# Substitutions in a Nanobody Against a Bacterial DUF503 Domain-Containing Protein

The target is a DUF503 domain-containing protein from Bacteria, and the binder is a nanobody.

Target sequence: MHIAMLTITFSLPGCGSLKEKRQRMGGMHERFGRNPSVAVCESGEHNSHDASEWSFVVVAASRREVESLCSRIEDKIQSTVDARIISVTREFL

Starting nanobody, with both chains numbered sequentially from their first residue: QVQLVESGGALVQPGGSLRLSCAASGFSVSSSNLRWYRQAPGKEREWVAGMYKSAGAKSYEDSVKGRFTISRDDARNTVYLQMNSLKPEDTAVYYCNVPSDDEYWGQGTQVTVSS

Structure prediction before any mutation:
């Protein structure tokens, strides 16, 4: 069994309010939290309107599967989320 | 059709440097997340480094941080992995990868770090 924590920090250029941020960042739990191998939460920047930080805990039987899930999360975010990725960290636990 | 061709692998001494290249066709490297993996003999393929298309953010596996640098050349449609301070543990076949199903792997390029 292998576990990783994937943390992604975002910049939201032109975002002027926390309400707008929530609209742009909405759906993270629906996009990723339906997979029983993935737990997702907003892990930082809660009070910033132009930045956001999200963490994903990923578990699978093999390291290859964990790495593949991390990559799929990153790719889905890059194609669907209205924010710029500025930092990505993978920490194997 | 997506094609990835890795090159630049060689036999080097510990402490040496290499730059690996990955020539891409069928898509633009500037529009994709880009990754390097490696597979040592008898081991599973493991993720090494990633580069993200938007702000150019980069991520590295802990054992290579500070030694390896992922980059790209948009005009040549090529991804690079600059490897410095090479160690025997870095001996592996290195593969580049882009966002598609993980069934699209090139042949890789062999890096051997040995005295």
């Amino acid at each position: 069994m292998h576990i990783a924590m994937l943390t992604i920090t975002f910049s939201l250029p032109g975002c002027g309010s926390l309400k707008e941020k929530r609209q742009r960042m909405g759906g993270m739990h629906e996009r990723f939290g339906r997979n029983p191998s993935v737990a997702v939460c907003e892990s930082g920047e809660h009070n910033s309107h132009d930045a956001s930080e999200w963490s994903f805990v990923v578990v699978a039987a093999s390291r290859r599967e964990v790495e593949s899930l991390c990559s799929r999360i990153e790719d889905k975010i890059q194609s669907t989320v209205d924010a710029r990725i500025i930092s990505v960290t993978r920490e194997f636990l | 059709q997506v094609q990835l061709v890795e090159s630049g692998g060689a036999l080097v001494q510990p402490g040496g440097s290499l730059r690996l290249s990955c020539a891409a066709s069928g898509f633009s490297v500037s529009s994709s997340n880009l990754r390097w993996y490696r597979q040592a003999p008898g081991k599973e393929r493991e993720w090494v480094a990633g580069m993200y298309k938007s702000a150019g953010a980069k991520s590295y596996e802990d054992s290579v941080k500070g030694r390896f640098t992922i980059s790209r050349d948009d005009a040549r449609n090529t991804v690079y992995l600059q490897m410095n301070s090479l160690k025997p543990e870095d001996t592996a076949v290195y593969y580049c990868n882009v966002p598609s199903d993980d069934e699209y792997w090139g042949q890789g390029t062999q890096v051997t770090v040995s005295s």

Every structure and every effect described here is computed, not measured: a model predicts each complex, and the effects come from comparing how well it rates the interfaces.

1. The first mutant carries one substitution in CDR2 of the starting nanobody, lysine 53 to alanine. What happens when a long, positively charged side chain becomes a very small, neutral one?

Result: The substitution is computed to be favorable, and alanine 53 is carried forward. Lys53 packs against the target's Gln78, and Ala53 still does. The charge has no acidic partner among its listed contacts, so the long side chain probably contributes little that alanine cannot supply.

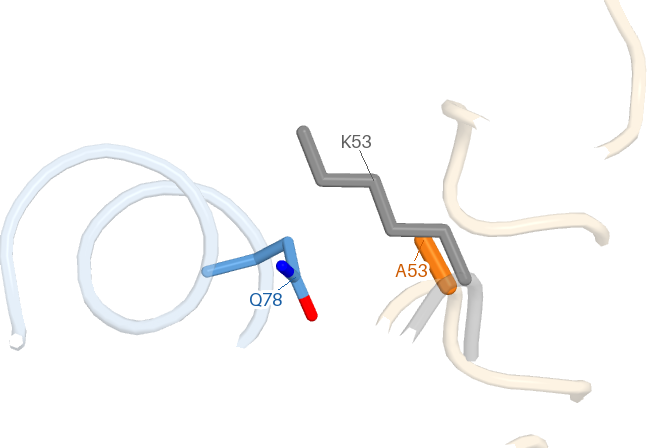
Close-up of lysine 53 to alanine, with the old side chain in gray, the new one in orange and the target's Gln78 in blue. In every panel, a dashed line is a polar contact in that particular model; a bond that most other predictions lack is treated as absent in the text.

2. Also in CDR2, alanine 57 to valine adds bulk while staying nonpolar. Does a larger side chain help here?

Result: This mutant ranks far lower than the best design so far, so alanine 57 stays. Ala57 packs on the target's Ile85 and Ile86, and Val57 keeps both and adds Ser87. Elsewhere, however, the binder's Glu61 loses its salt bridge with the target's Arg63. The extra bulk probably fits poorly and disturbs the surrounding interface, even though it touches more of the target.

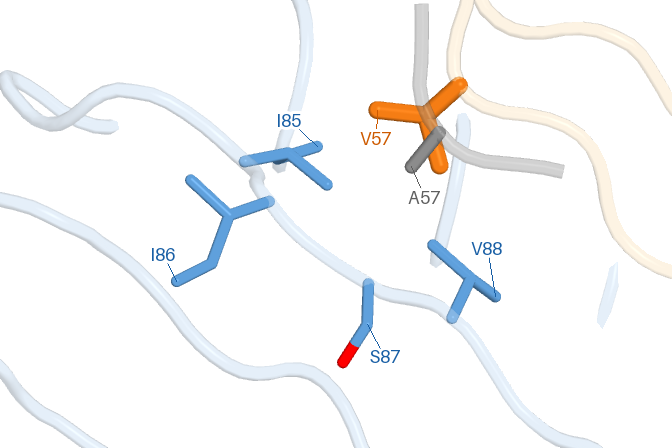
Close-up of alanine 57 to valine, with the target's Ile85, Ile86, Ser87 and Val88.

3. Two CDR2 substitutions come together: tyrosine 52 to phenylalanine, which removes a hydroxyl group, and alanine 55 to valine, which adds bulk. What is their joint effect?

Result: Together they are predicted to weaken binding greatly, and neither is kept. In the best design so far, Tyr52 hydrogen-bonds to the target's Glu74 and packs on Glu74 and Val88, while Ala55 only grazes Arg84, Ile85 and Ile86. The model finds no reliable pose for the mutant, so new contacts cannot be read. Phenylalanine cannot replace the hydroxyl's hydrogen bond, which may matter, but the pair does not show which substitution does the harm.

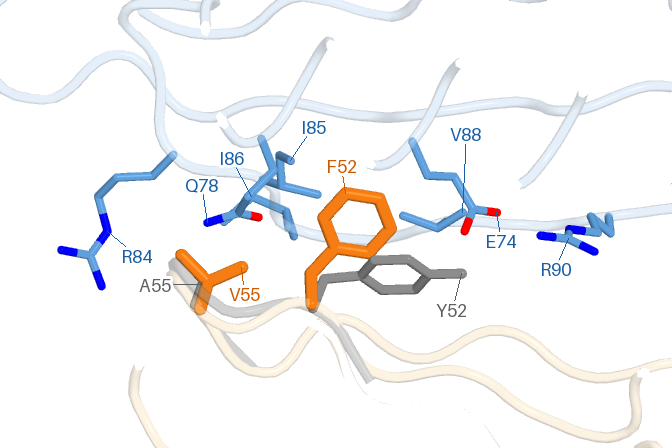
Close-up of tyrosine 52 to phenylalanine and alanine 55 to valine, with the target's Glu74, Gln78, Arg84, Ile85, Ile86, Val88 and Arg90.

4. In CDR3, proline 99 to glycine and serine 100 to glycine replace a rigid residue and a small polar one with the smallest and most flexible residue. Does the loop gain or lose?

Result: The mutant scores above the best design so far, and both glycines are carried forward. Pro99 packs on the target's Asp75, whereas Gly99 makes only slight contact with it. Ser100 has no steady contact, but the backbone of Gly100 hydrogen-bonds to Asp75. The binder's Tyr37 also gains a hydrogen bond to Ser71. Greater flexibility may let the loop backbone meet Asp75, though the two substitutions are not separated.

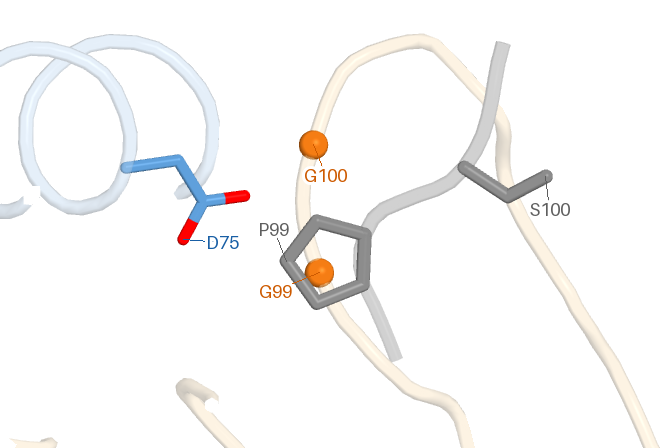
Close-up of proline 99 to glycine and serine 100 to glycine, with the target's Asp75.

5. Asparagine 33 to tyrosine puts a large aromatic ring in CDR1, and serine 54 to valine makes a CDR2 position nonpolar. Can the interface take both?

Result: The pair is computed to be strongly unfavorable, and the best design so far is unchanged. There, Asn33 hydrogen-bonds to the target's Asp75 and packs on Gln78, and Ser54 packs on Arg84. No dependable pose emerges for the mutant, so the fate of these contacts is unknown. Tyrosine is much larger than asparagine and may not fit the same space, but valine 54 could share the blame.

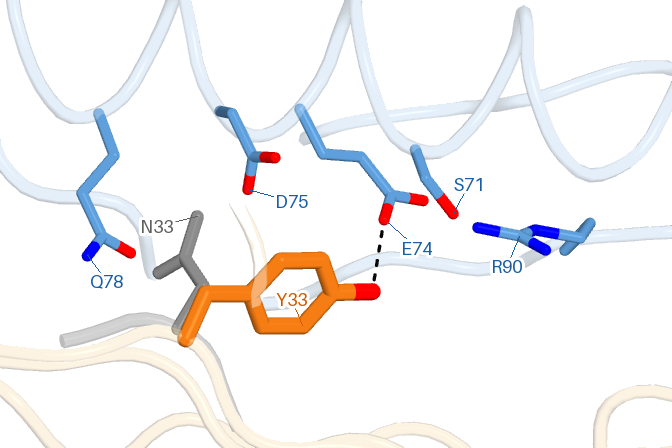
Close-up of asparagine 33 to tyrosine, with the target's Ser71, Glu74, Asp75, Gln78 and Arg90.

6. Serine 59 to glycine in CDR2 and aspartate 101 to alanine in CDR3 both trim side chains, the second also removing a negative charge. Are those side chains dispensable?

Result: Apparently not both, since this mutant ranks far below the best design so far and is set aside. Ser59 packs on the target's Val88 and Asp101 on Arg72, and both contacts become slight. Trp47 also loses its packing on Glu67, and Glu61 its salt bridge with Arg63, while Glu44 gains contacts with Arg63. Losing a negative charge beside Arg72 is a plausible cost, but the pair leaves the shares unknown.

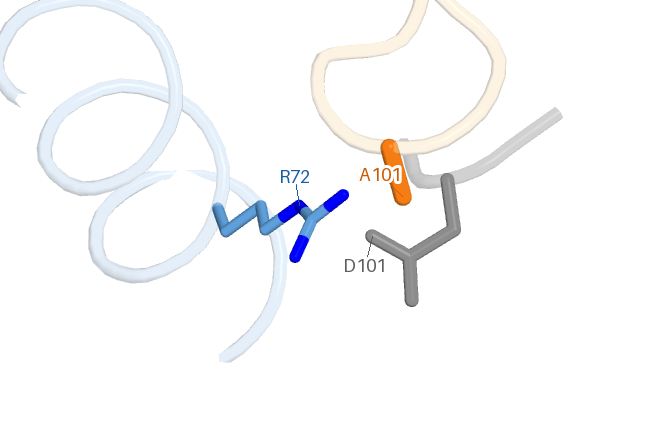
Close-up of aspartate 101 to alanine, with the target's Arg72.

7. Asparagine 33 to isoleucine makes CDR1 more nonpolar, and serine 59 to tyrosine puts a large aromatic side chain in CDR2. Do the larger side chains pay?

Result: They do not: the mutant is predicted to bind much more weakly, and both changes are dropped. Ile33 packs on the target's Glu74, Asp75 and Gln78 but loses asparagine's hydrogen bond to Asp75. Tyr59 keeps the packing on Val88 and adds packing and a hydrogen bond to Glu74, while Tyr52 loses its own hydrogen bond to Glu74. A nonpolar side chain is probably a poor match for acidic Asp75, although Tyr59 may also contribute.

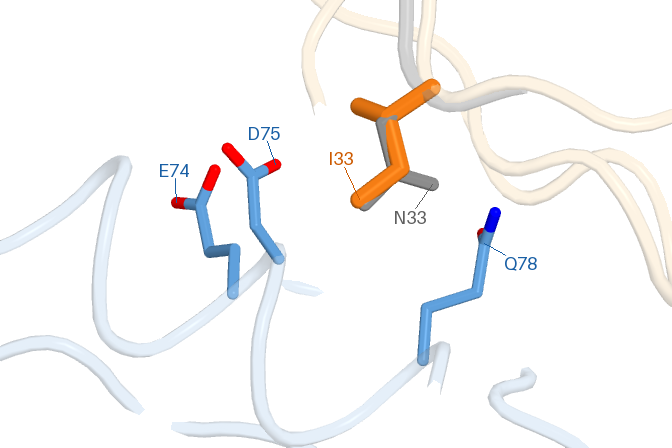
Close-up of asparagine 33 to isoleucine, with the target's Glu74, Asp75 and Gln78.

8. Neighboring CDR2 positions change together: lysine 58 to threonine removes a positive charge, and serine 59 to threonine adds one methyl group. What follows?

Result: The pair is predicted to strengthen binding, and both threonines are carried forward. Yet the contacts hardly move. Position 58 makes slight contact with the target's Val88 before and after, position 59 packs on Val88 in both cases, and Ala57 loses its packing on Ile85. These contacts do not explain the gain, nor does the pair show which threonine matters.

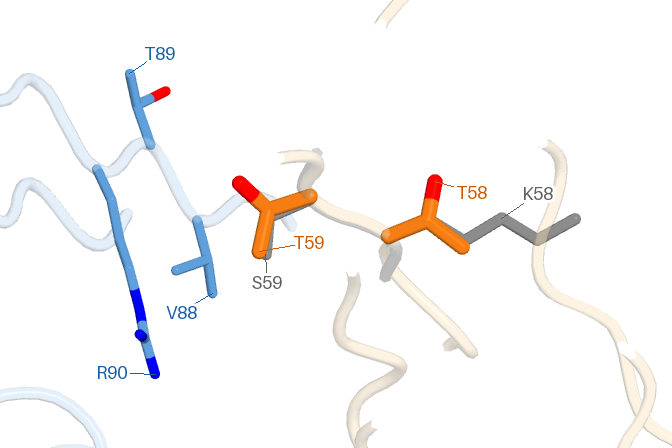
Close-up of serine 59 to threonine and lysine 58 to threonine, with the target's Val88, Thr89 and Arg90.

9. Tyrosine 52 to serine shrinks an aromatic CDR2 side chain but keeps a hydroxyl, while aspartate 101 to asparagine removes a charge from CDR3 at nearly constant size. Is enough retained?

Result: The mutant scores far below the best design so far, which stands. Tyr52 loses its hydrogen bond to the target's Glu74 and its packing on Glu74 and Val88; Ser52 only grazes Ile85. Asp101 gives up a hydrogen bond to Ser68, and Asn101 has no steady contact. Serine is probably too small to replace tyrosine's contacts, but both positions lose something and the result cannot be divided.

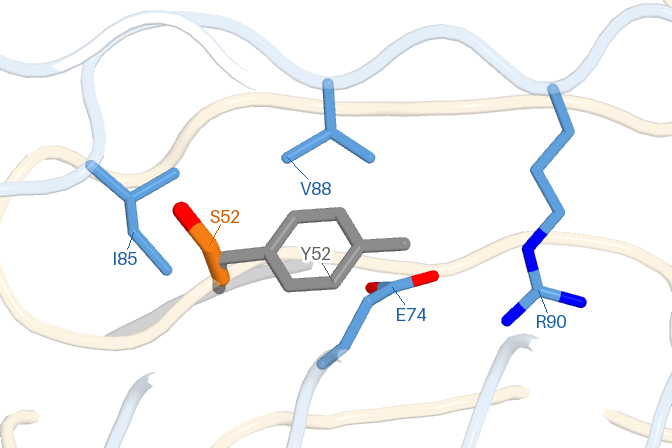
Close-up of tyrosine 52 to serine, with the target's Glu74, Ile85, Val88 and Arg90.

10. Alanine 57 to asparagine gives this CDR2 position a larger, polar side chain. Can polarity succeed here?

Result: It is computed to be highly unfavorable, so alanine remains. Ala57 lightly touches the target's Ile86 and Ser87; Asn57 packs on Ser87 and hydrogen-bonds to the backbone of Val88. Meanwhile Asn33 and Ala53 lose their packing on Gln78, and Thr59 loses Val88. The larger side chain probably gains its own contacts at its neighbors' expense.

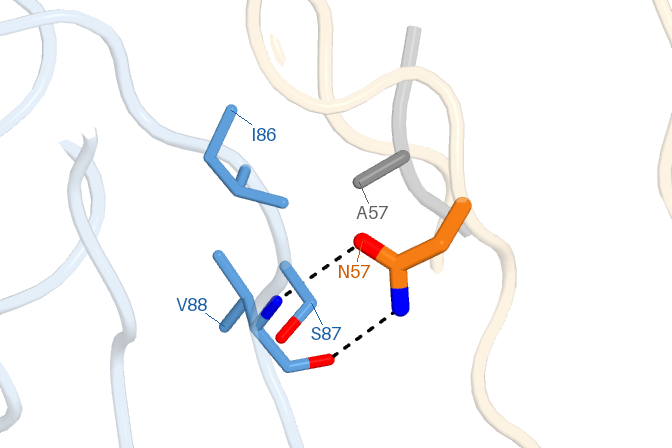
Close-up of alanine 57 to asparagine, with the target's Ile86, Ser87 and Val88.

11. Arginine 35 to valine replaces a charged CDR1 side chain with a nonpolar one, alongside glycine 100 to serine in CDR3. How much rides on the change?

Result: A great deal, it seems, as the mutant ranks far lower and is not kept. Arg35 forms salt bridges with the target's Glu74 and Asp75 and hydrogen-bonds to Ser71, though it also lies near the like-charged Arg90. With the pair in place, no trustworthy pose remains. Valine has no charge to offer the two acids, a likely reason for the loss, but serine 100 is not ruled out.

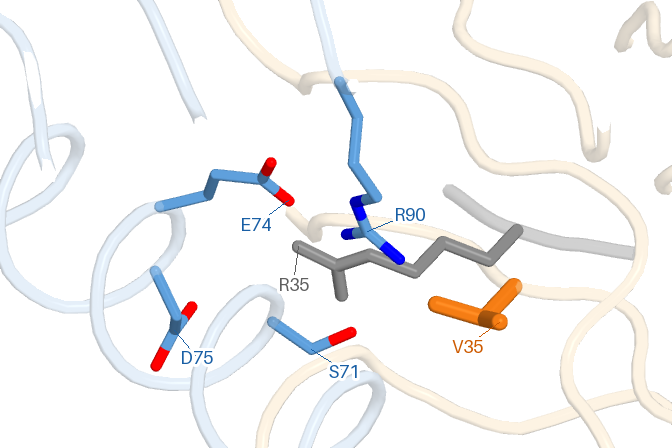
Close-up of arginine 35 to valine, with the target's Ser71, Glu74, Asp75 and Arg90.

12. Asparagine 33 to threonine is made alone, exchanging one polar CDR1 side chain for a smaller one. Is being polar sufficient?

Result: It is not, for the substitution is predicted to weaken binding greatly, and asparagine stays. Asn33 hydrogen-bonds to the target's Asp75 and to the backbone of Glu74, and packs on Gln78. Thr33 only skims Asp75 and Gln78, and Trp47 loses its packing on Phe92. Threonine is probably too small to keep asparagine's contacts.

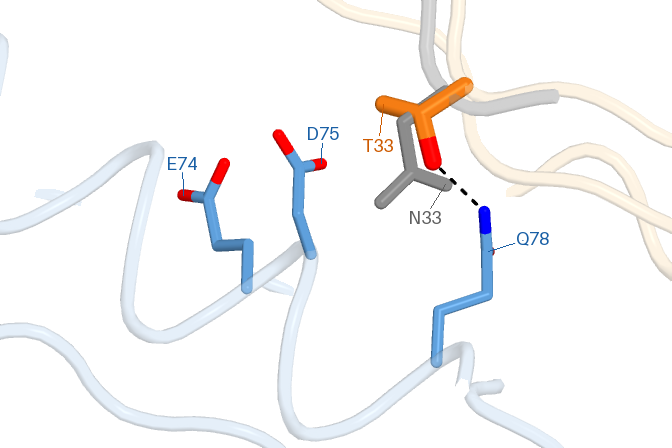
Close-up of asparagine 33 to threonine, with the target's Glu74, Asp75 and Gln78.

13. Serine 54 to glycine and alanine 55 to serine in effect move a hydroxyl one place along CDR2. Does the shift matter?

Result: The mutant ranks level with the best design so far, which is retained. Ser54's slight contact with the target's Arg84 disappears, while Ser55 packs on Arg84 and hydrogen-bonds to the backbone of Ile85. Contacts gained at one position may simply offset what is lost at the other.

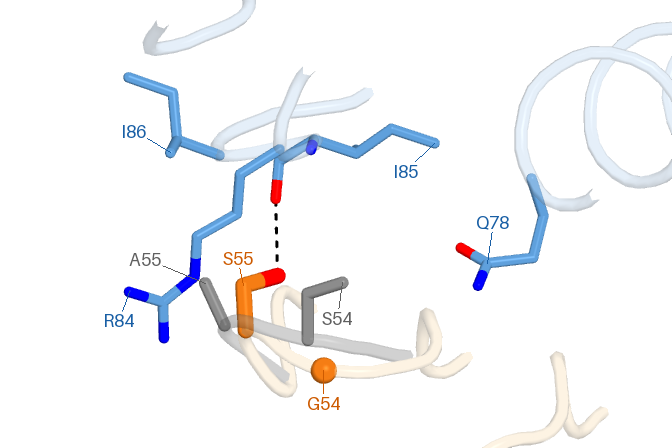
Close-up of alanine 55 to serine and serine 54 to glycine, with the target's Gln78, Arg84, Ile85 and Ile86.

14. Alanine 53 to proline stiffens CDR2, and serine 54 to glutamine lengthens a polar side chain beside it. Is either property rewarded?

Result: No net change is predicted, and neither substitution is adopted. Pro53 packs on the target's Gln78 just as Ala53 does, and Gln54 packs on Arg84, which Ser54 barely reaches. The added contact brings no computed advantage, and the contacts do not show why.

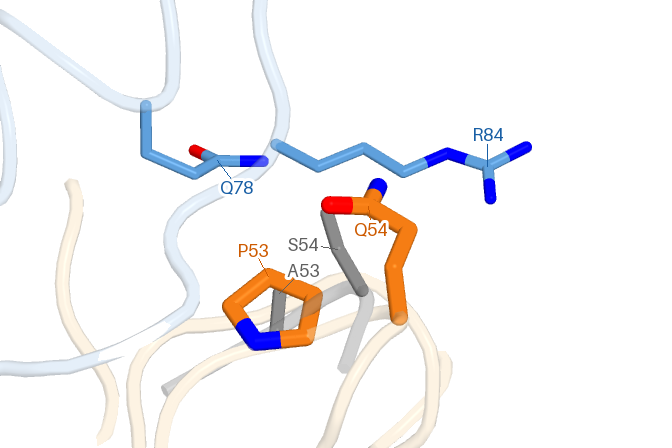
Close-up of alanine 53 to proline and serine 54 to glutamine, with the target's Gln78 and Arg84.

15. In CDR3, glycine 100 to valine adds nonpolar bulk, and aspartate 101 to glycine removes a charged side chain. Where does this leave the loop?

Result: The pair is computed to be unfavorable, so Gly100 and Asp101 stay. Gly100's light contact with the target's Asp75 is lost, as are Asp101's hydrogen bond to Ser68 and Asn33's packing on Gln78. Glycine has no side chain to replace aspartate's bond, which may explain part of the loss; valine's share is unknown.

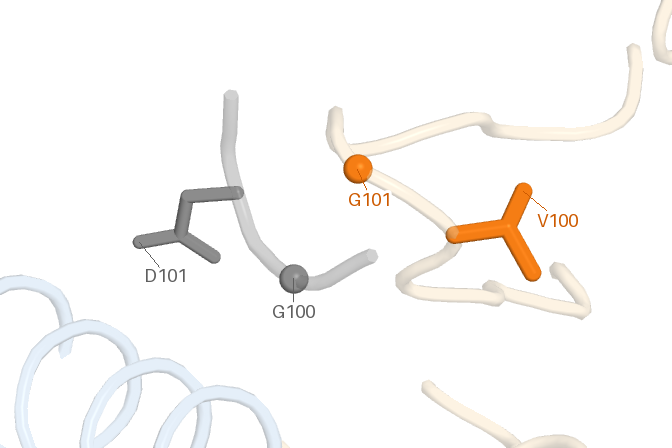
Close-up of aspartate 101 to glycine and glycine 100 to valine, with the old binder laid onto the new pose and no target residue close enough to be drawn.

16. Threonine 58 to glutamine and threonine 59 to aspartate make this stretch of CDR2 longer and negatively charged. Does the charge find a use?

Result: It does find a partner, yet the mutant scores far below the best design so far and is rejected. Gln58 touches the target's Val88 as slightly as Thr58 does. Asp59 packs on Val88 and Thr89 and hydrogen-bonds to the backbone of Arg90. A charge against nonpolar Val88 may cost more than the new bond returns, though glutamine 58 may play a part.

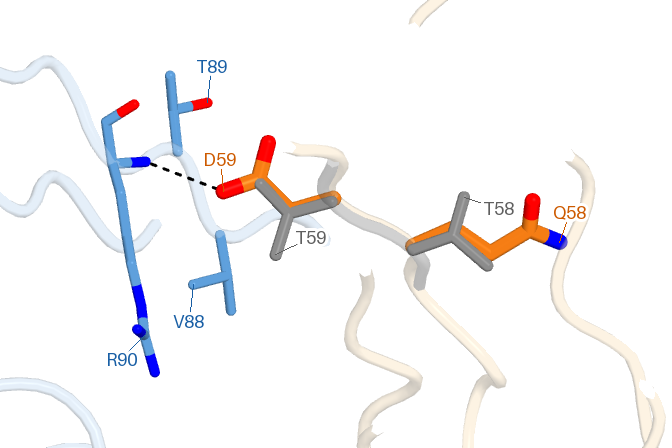
Close-up of threonine 59 to aspartate and threonine 58 to glutamine, with the target's Val88, Thr89 and Arg90.

The overall best is the mutant from problem 8, which carries alanine 53, threonine 58, threonine 59, glycine 99 and glycine 100. It ranks far higher than the starting nanobody, and its interface is predicted with confidence.

Final nanobody: QVQLVESGGALVQPGGSLRLSCAASGFSVSSSNLRWYRQAPGKEREWVAGMYASAGATTYEDSVKGRFTISRDDARNTVYLQMNSLKPEDTAVYYCNVGGDDEYWGQGTQVTVSS

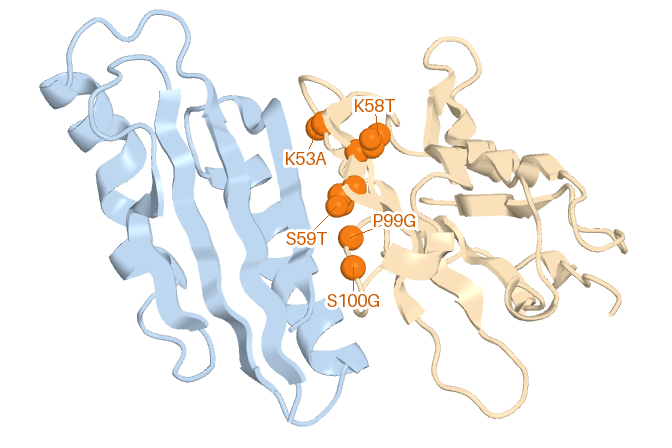
The whole final complex, with the target in pale blue, the binder in pale orange and the side chains that differ from the start as orange spheres.

**What this target wants from a binder**

The predictions favor a polar, positively charged center facing the target's acidic Glu74 and Asp75. Arginine 35 supplies the charge, and its one replacement, valine, fails in a pair. Asparagine 33 is the better-tested position: threonine fails alone, and tyrosine and isoleucine fail in pairs, so neither general polarity nor size appears to be enough.

Tyrosine 52 seems to need both its ring and its hydroxyl, since phenylalanine and serine each appear in a much weaker mutant, though never alone. Position 57 wants to stay small: valine and asparagine each fail on their own, despite making new contacts. Position 59, against Val88, does best with threonine, while glycine, tyrosine and aspartate all occur in losing pairs.

In CDR3, the predictions favor glycines at 99 and 100 and an aspartate at 101; alanine, asparagine and glycine at 101 all accompany losses, but always with a second change. Position 53 needs no charge, and alanine suffices. Positions 54 and 55 tolerate some small or polar changes, while valine at either appears only in failing pairs. Trp47 and Glu61 also make contacts, with Glu61 pairing with Arg63, but neither is substituted, so their importance remains an inference.

What to avoid, then, is bulk at position 57, the loss of polar partners for the acidic patch, and the assumption that more contacts mean stronger predicted binding.